Researcher: The target is Gp41, with this sequence: MNCNCISKIEIKLAKRYSEELGVDASADCQSAGFSMSDNSIRVIHKTEFKIVAQAKGFTRGKLIPVISSYCPFCGKSTAEGASHG

The starting minibinder is: SSSEMYISSEEVFRFYKEIKKVDKELGEEFKKLMKKLKNNKKLTPEDLKIAVKILRKLREFAKSGLLSSEEVAKISALLAHLLASQGLAASESG

In silico complex, binder last:
């Protein structure tokens, strides 16, 4: 992600629900995560696909994340910056 | 390139709950550290010390069988990349 939309939405939802419920609430985007490559970490948005096959580790289905190419909230590209190139 | 690794927010939260069982304070520090990463906040030397402490604890979790080898590998990769990213960020700013 090259934006902070996920974090901003989580903060807004946590505040809204804390006020409505009268107790501290938190929000966590279930499609969020971290990718790790080349000594760096990026916040990602992903969609998971279940791969089923007659192979070790796949018979019950293995969830494979596919990283979103754009932020679904603002439309900004998620492509890595020029961190190494 | 290095192998791409991924860890979901759910996997991070599950690990936070496991740390909290054995060290409540360290578990809360891990949660704050992950929130900083999600907000693209700069990390402090204290944050890096927390990452090192958690890496050491992961070895004990692996020995005890409380975490799978895959879970240990993902959290280890996360913390290792976190530590390396601090060095890369410093060199680029200089």
């Amino acid at each position: 992600m090259n934006c902070n939309c996920i974090s901003k939405i989580e903060i807004k939802l946590a505040k809204r629900y804390s006020e409505e419920l009268g107790v501290d609430a938190s929000a966590d985007c279930q499609s969020a995560g971290f990718s790790m490559s080349d000594n760096s970490i990026r916040v990602i948005h992903k969609t998971e696909f279940k791969i089923v096959a007659q192979a070790k580790g796949f018979t019950r289905g293995k969830l494979i994340p596919v990283i979103s190419s754009y932020c679904p909230f603002c439309g900004k590209s998620t492509a890595e910056g020029a961190s190494h190139g | 390139s290095s192998s791409e690794m991924y860890i979901s927010s759910e996997e991070v939260f599950r690990f936070y709950k496991e740390i909290k069982k054995v060290d409540k304070e360290l578990g809360e520090e891990f949660k704050k550290l992950m929130k900083k990463l999600k907000n693209n906040k700069k990390l402090t030397p204290e944050d890096l010390k927390i990452a090192v402490k958690i890496l050491r604890k992961l070895r004990e979790f692996a020995k005890s069988g409380l975490l799978s080898s895959e879970e240990v590998a993902k959290i280890s990769a996360l913390l290792a990349h976190l530590l390396a990213s601090q060095g890369l960020a410093a060199s680029e700013s200089g």

Modeller: All structures and outcomes here are computed predictions, and none has been tested experimentally.

Researcher: Would M34H+L82F bind more weakly than the starting design, or more strongly?

Modeller: More weakly, the prediction says. Binder His34 packs against target Phe34, which methionine only grazed, but binder Phe82 largely loses leucine's contact with target Ile41. That loss may outweigh the gain. The starting design stays.

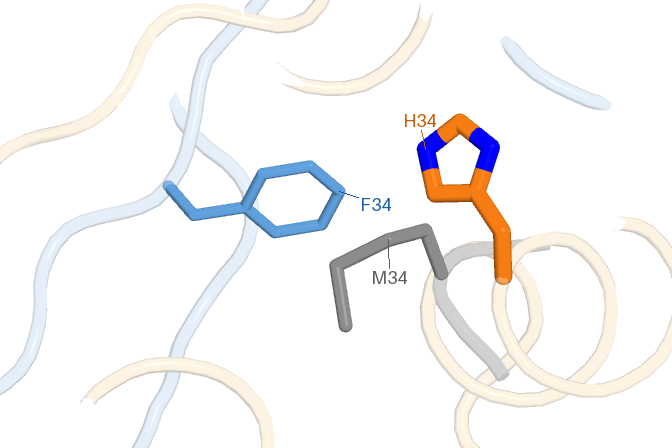
M34H beside target Phe34, with the old side chain gray, the new one orange and target residues blue. Only one of the repeated predictions is pictured each time, with dashes for its possible hydrogen bonds; the text follows the consensus of the predictions, so the two can differ.

Researcher: Summarise the binding consequence of S3P+K38E+N39R.

Modeller: Essentially unaltered predicted binding, so none is kept. Binder Lys38 formed salt bridges with target Glu10 and Asp28, whereas Glu38 puts like charge near that Glu10. Binder Arg39 trades a hydrogen bond to target Ser7 for packing on Ser7 and Ile11, and binder Lys35 picks up target Asp28, perhaps compensating. Binder Pro3 makes no lasting contact.

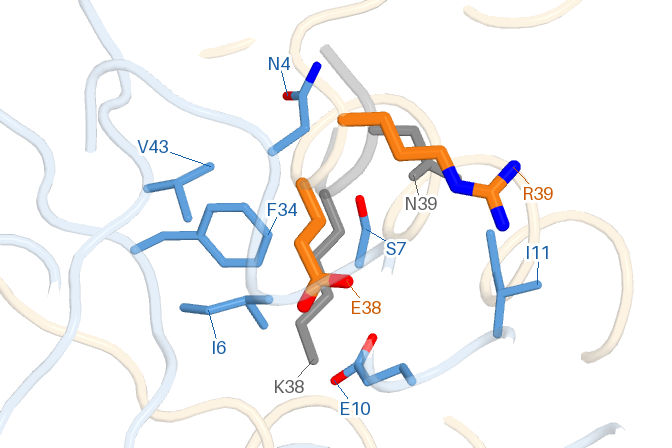
K38E+N39R near target Ser7, Glu10 and Ile11.

Researcher: Can Y6H+L82K+E92M be regarded as beneficial?

Modeller: No, it is predicted to be severely detrimental, with no reliable bound structure. Binder Tyr6 lay against target Ile44, Lys46 and Pro65, and binder Leu82 against target Ile41, while binder Glu92 had no stable contact. Putting polar side chains on these largely hydrophobic surfaces is a plausible cause.

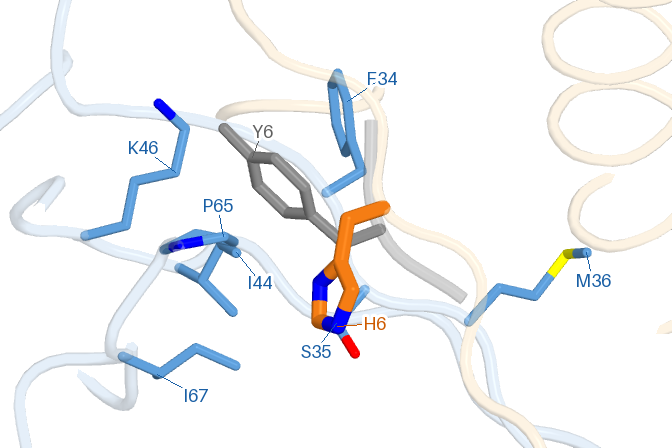
Y6H near target Ile44, Lys46 and Pro65.

Researcher: Would Y6K+R14E weaken or strengthen binding?

Modeller: Most likely weaken it greatly, as no convincing complex is predicted. Lysine would replace the binder's Tyr6 ring with a positive charge near target Lys46. Binder Arg14 made no regular contact, so position 6 is the likelier cause, though it is not isolated.

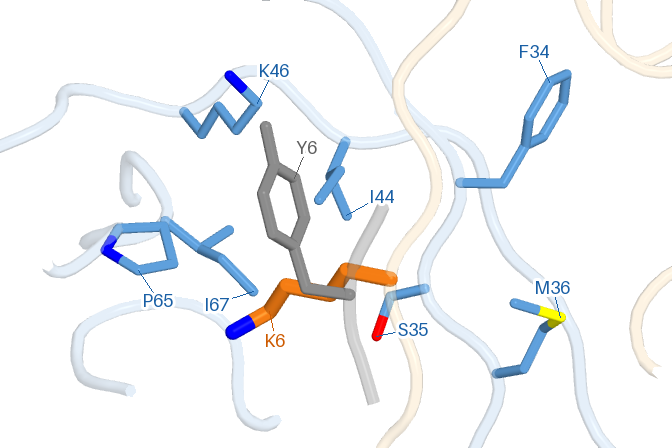
Y6K near target Ile44, Lys46 and Pro65.

Researcher: What does S1N+S8E+A84T do to binding?

Modeller: It reduces predicted binding. Unlike the lightly touching serine, binder Glu8 forms a salt bridge with target Lys46, but it also approaches target Glu48, and binder Tyr6 loses its hydrogen bond to Lys46. Repulsion may offset the new pairing. Binder position 1 stays free, and position 84 still rests on target Asn39.

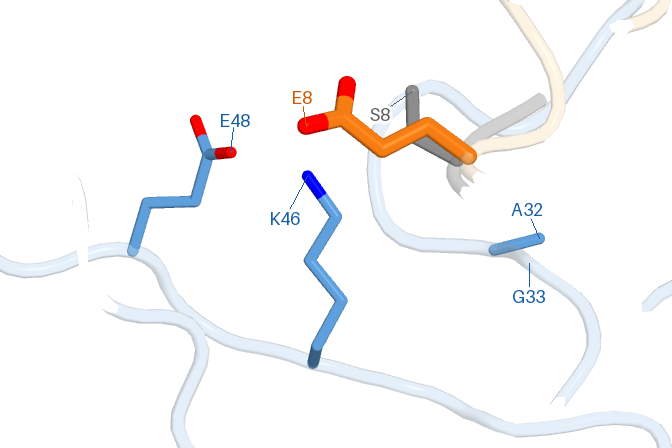
S8E near target Lys46 and Glu48.

Researcher: Is H81W+S85N beneficial?

Modeller: No, it is computed to be detrimental. Binder Trp81 keeps histidine's contacts with target Asn39 and Ile41 but loses Met36 and Ser37. Binder position 85 loses its backbone hydrogen bond to target Asn39, and binder Leu78 leaves target Phe34. The bulky ring may be shifting this helix.

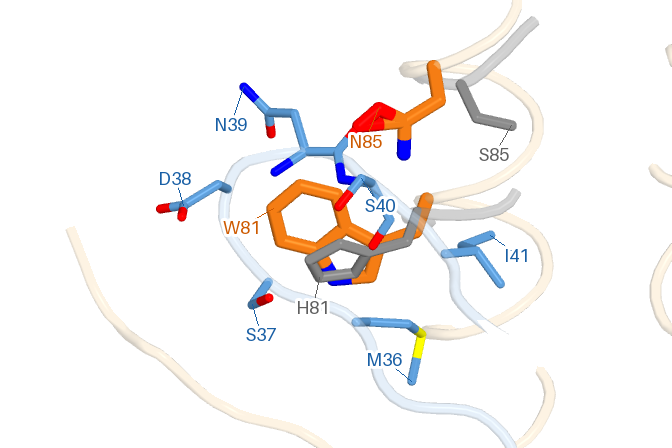
H81W+S85N near target Met36, Asn39 and Ile41.

Researcher: Would S2V+A77S bind more weakly or more strongly?

Modeller: Probably neither; the predictions are roughly equal. Binder position 2 has no persistent contact, and position 77 only brushes target Met36 either way. The starting design remains the best design so far.

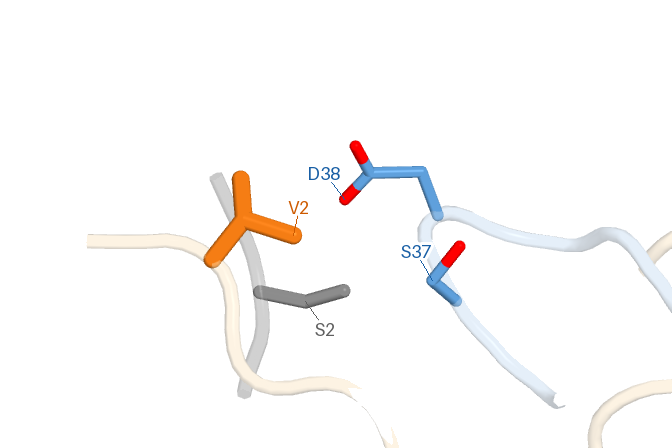
S2V near target Ser37 and Asp38.

Researcher: Summarise the effect of Y6I+H81I.

Modeller: Enhanced predicted binding, and both replacements carry forward. Binder Ile6 gives up tyrosine's contacts with target Lys46 and packs on Ile44, Pro65 and Ile67. Binder Ile81 lies against target Met36, Asn39, Ser40 and Ile41, exchanging histidine's Ser37 contact for Ser40. Branched hydrocarbon seems to suit these patches, though the credit cannot be divided.

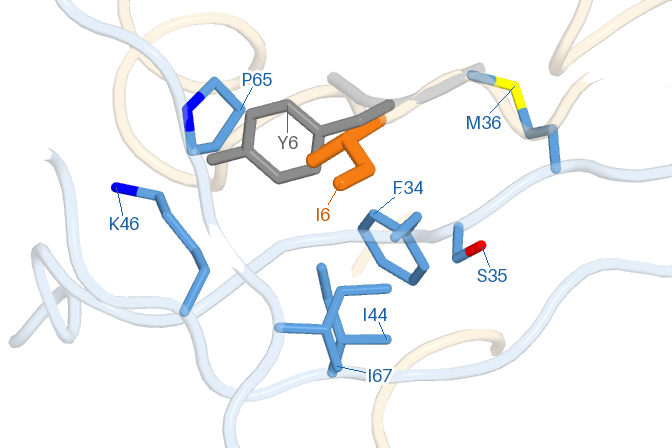
Y6I near target Ile44, Pro65 and Ile67.

Researcher: Does S8T+S9W benefit the interaction?

Modeller: Yes, a benefit is predicted, making this the best design so far. Binder Thr8 packs on target Lys46 and Pro65, where serine made only glancing contact. Binder Trp9 keeps the backbone hydrogen bond to target Ala32, extends the packing to Asp28 and Phe34, and hydrogen-bonds to Asp28. Its indole offers both a broad face and a donor, which may suit this mixed surface. Binder Lys35 also pairs with target Asp28.

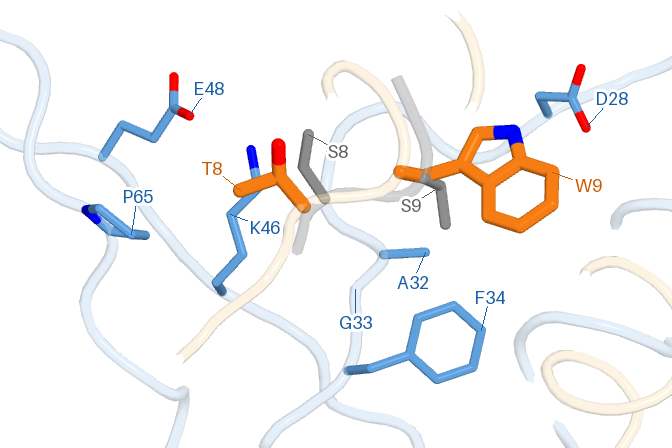
S8T+S9W near target Asp28, Ala32, Phe34, Lys46 and Pro65.

Researcher: Would S3E+E4G be weaker or stronger than that design?

Modeller: About equal in the predictions, so it is set aside. These binder loop positions only skimmed the target around Met36. Afterwards binder Gly4 still does and Glu3 has no lasting contact, so little seems at stake.

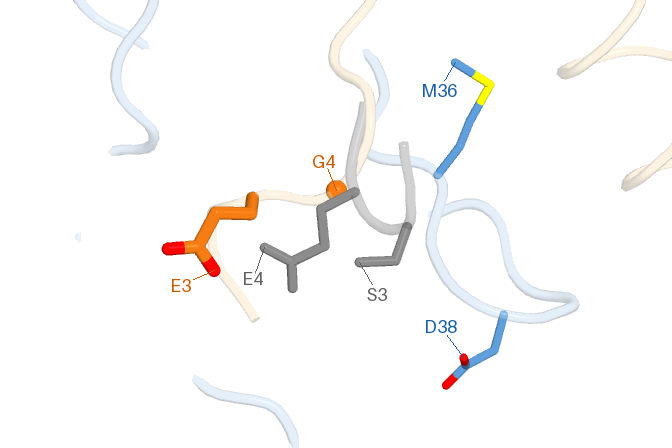
S3E+E4G near target Met36 and Asp38.

Researcher: What is the binding consequence of N39R+N40Q+S85L?

Modeller: Predicted binding improves, and all three are kept. Binder Arg39 still packs on target Ser7 and adds a salt bridge to Glu10. Binder Gln40 retains the hydrogen bond to target Asn4, and its longer side chain reaches the Cys3 backbone and Val43. Binder Leu85 covers target Asn39, Ser40 and Ile41, where serine had come to make little contact. Any of these could contribute.

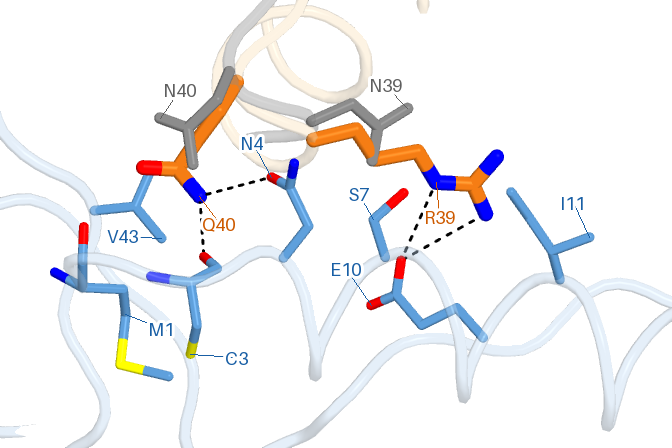
N39R+N40Q near target Cys3, Asn4, Ser7, Glu10 and Val43.

Researcher: Can M5T+I7V be considered helpful?

Modeller: No, it is predicted to be inconsequential and is not kept. Binder positions 5 and 7 retain their backbone hydrogen bonds to target Met36 and Phe34 respectively, and both still pack on Met36. Strand pairing uses the main chain, which may explain why smaller side chains suffice.

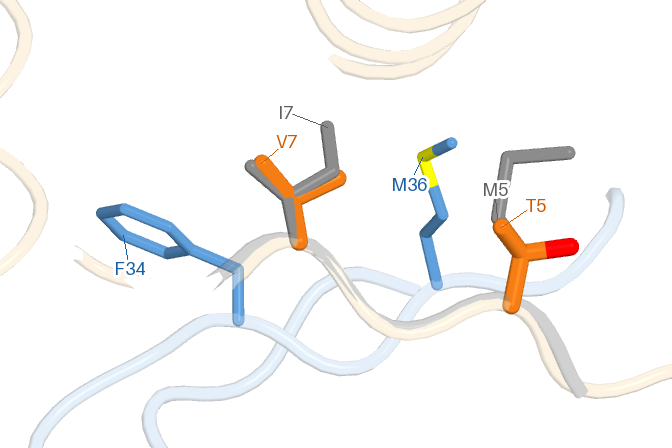
M5T+I7V beside target Phe34 and Met36.

Researcher: Would M5T+F13Q loosen or tighten binding?

Modeller: Probably neither, so the best design so far stands. Binder Thr5 again preserves methionine's contacts with target Met36. Binder Phe13 had no stable contact, and glutamine only grazes target Asp28 and Gln30.

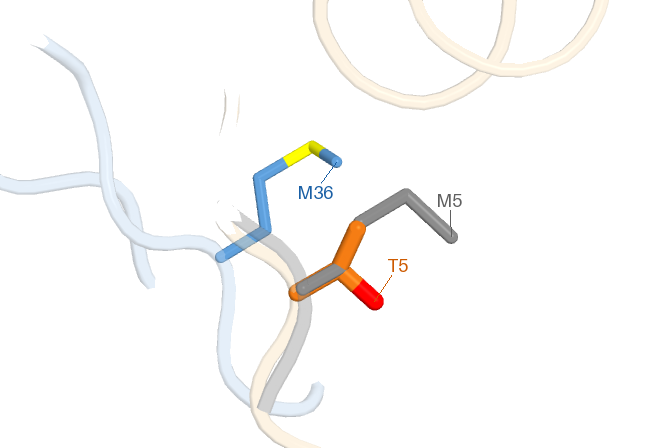
M5T beside target Met36.

Researcher: Summarise what L82M+L85R does.

Modeller: Predicted binding is about unchanged, and neither is adopted. Binder position 82 by now hardly meets target Ile41, as leucine or methionine. Binder Arg85 loses Ile41 but keeps target Asn39 and Ser40, adding a hydrogen bond to the Asn39 backbone. Its long stem may partly stand in for leucine.

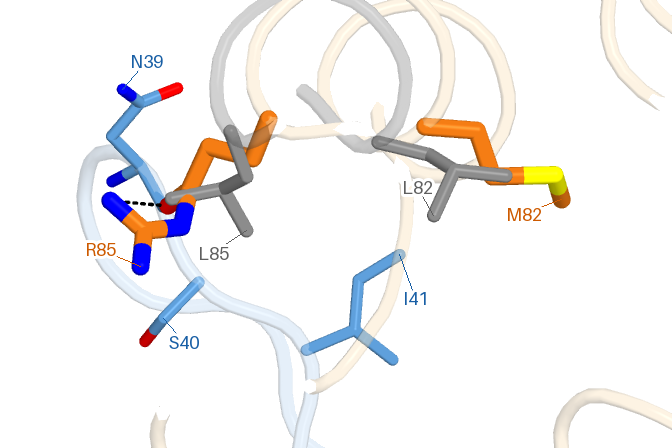
L82M+L85R near target Asn39, Ser40 and Ile41.

Researcher: Is L37W+K74M advantageous?

Modeller: No, it is predicted to be highly detrimental, and the binder finds no dependable placement. Binder Leu37 sat against target Phe34, while binder Lys74 only brushed target Met36. Tryptophan may be too large for the space beside Phe34, though it is not tried alone.

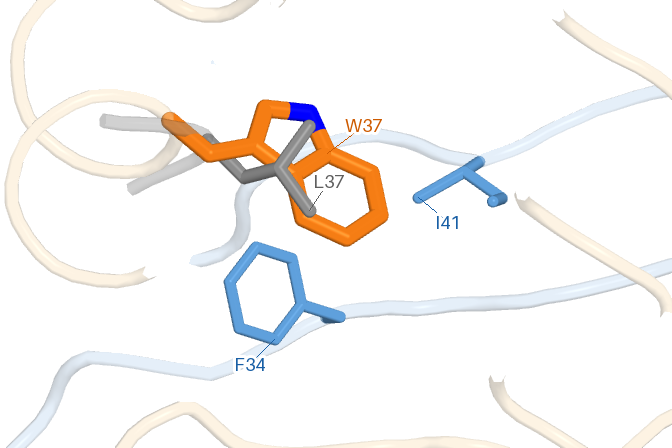
L37W, laid onto the earlier design's pose, near target Phe34 and Ile41.

Researcher: Would K38F+R39L bind more weakly or more strongly?

Modeller: More weakly, most likely. Binder Phe38 packs on target Ile6, Ala32, Phe34 and Val43, but both positions lose their salt bridges, to target Glu10 and, for position 38, Asp28. Binder Leu39 scarcely reaches target Ser7, and binder Gln40 loses its hydrogen bonds. The added packing apparently cannot replace this polar network.

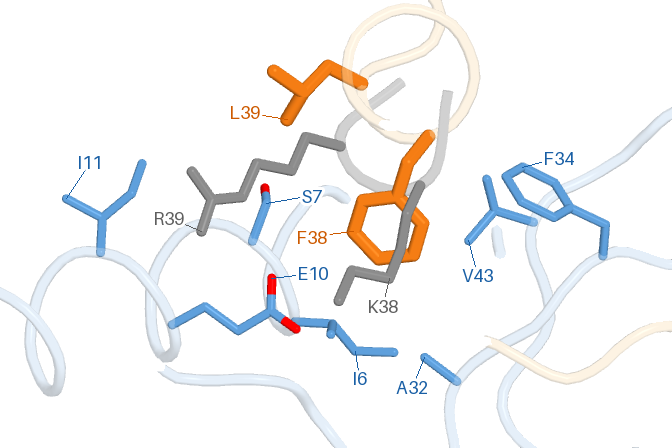
K38F+R39L near target Ile6, Ser7, Glu10, Phe34 and Val43.

Researcher: What follows for binding from T8V+L78D?

Modeller: A large predicted reduction, with no credible bound arrangement. Binder Leu78 packed on target Phe34 and Met36, where burying aspartate's charge would probably be costly. Valine is close in shape to binder Thr8, which lay on target Lys46 and Pro65, so it seems the less likely cause.

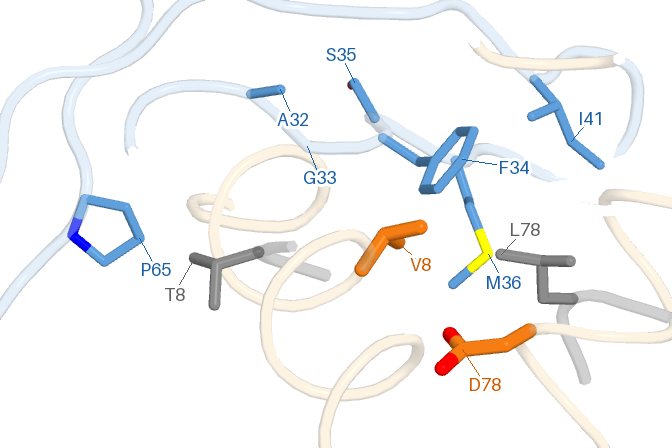
T8V+L78D, laid onto the earlier design's pose, near target Phe34, Met36 and Pro65.

Researcher: Which design is best overall?

Modeller: The one carrying Y6I+S8T+S9W+N39R+N40Q+H81I+S85L. Its interface is confidently modelled, and it is predicted to bind far better than the start: SSSEMIITWEEVFRFYKEIKKVDKELGEEFKKLMKKLKRQKKLTPEDLKIAVKILRKLREFAKSGLLSSEEVAKISALLAILLALQGLAASESG

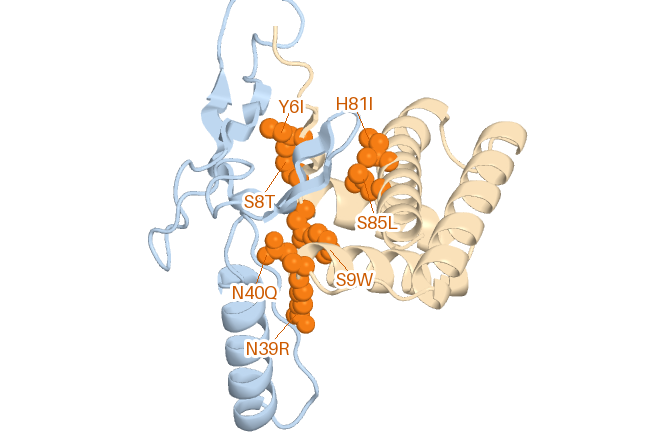
The final complex, with the target pale blue, the binder pale orange and side chains that differ from the start as orange spheres.

Researcher: What does this target want from a binder?

Modeller: The predictions favor backbone pairing from binder positions 5, 7 and 9 to target Met36, Phe34 and Ala32, with some side-chain freedom at 5 and 7. Around that, they favor hydrophobic packing: binder Val12, Met34, Leu37 and Leu78 on target Phe34, binder Ile6 on target Ile44, Pro65 and Ile67, and binder Ile81 and Leu85 on target Ile41, although arginine is tolerated at 85. Binder Thr8 and Trp9 extend the covered surface.

They also favor positive charge among binder positions 35, 38 and 39, facing target Glu10 and Asp28, and glutamine at binder position 40 to hydrogen-bond with target Cys3 and Asn4.

Replacements came in groups, so individual causes are inferred. The predictions suggest avoiding histidine or lysine at binder position 6, acid at 8 or 78, lysine or phenylalanine at 82, tryptophan at 37 or 81, and hydrophobic residues at both 38 and 39.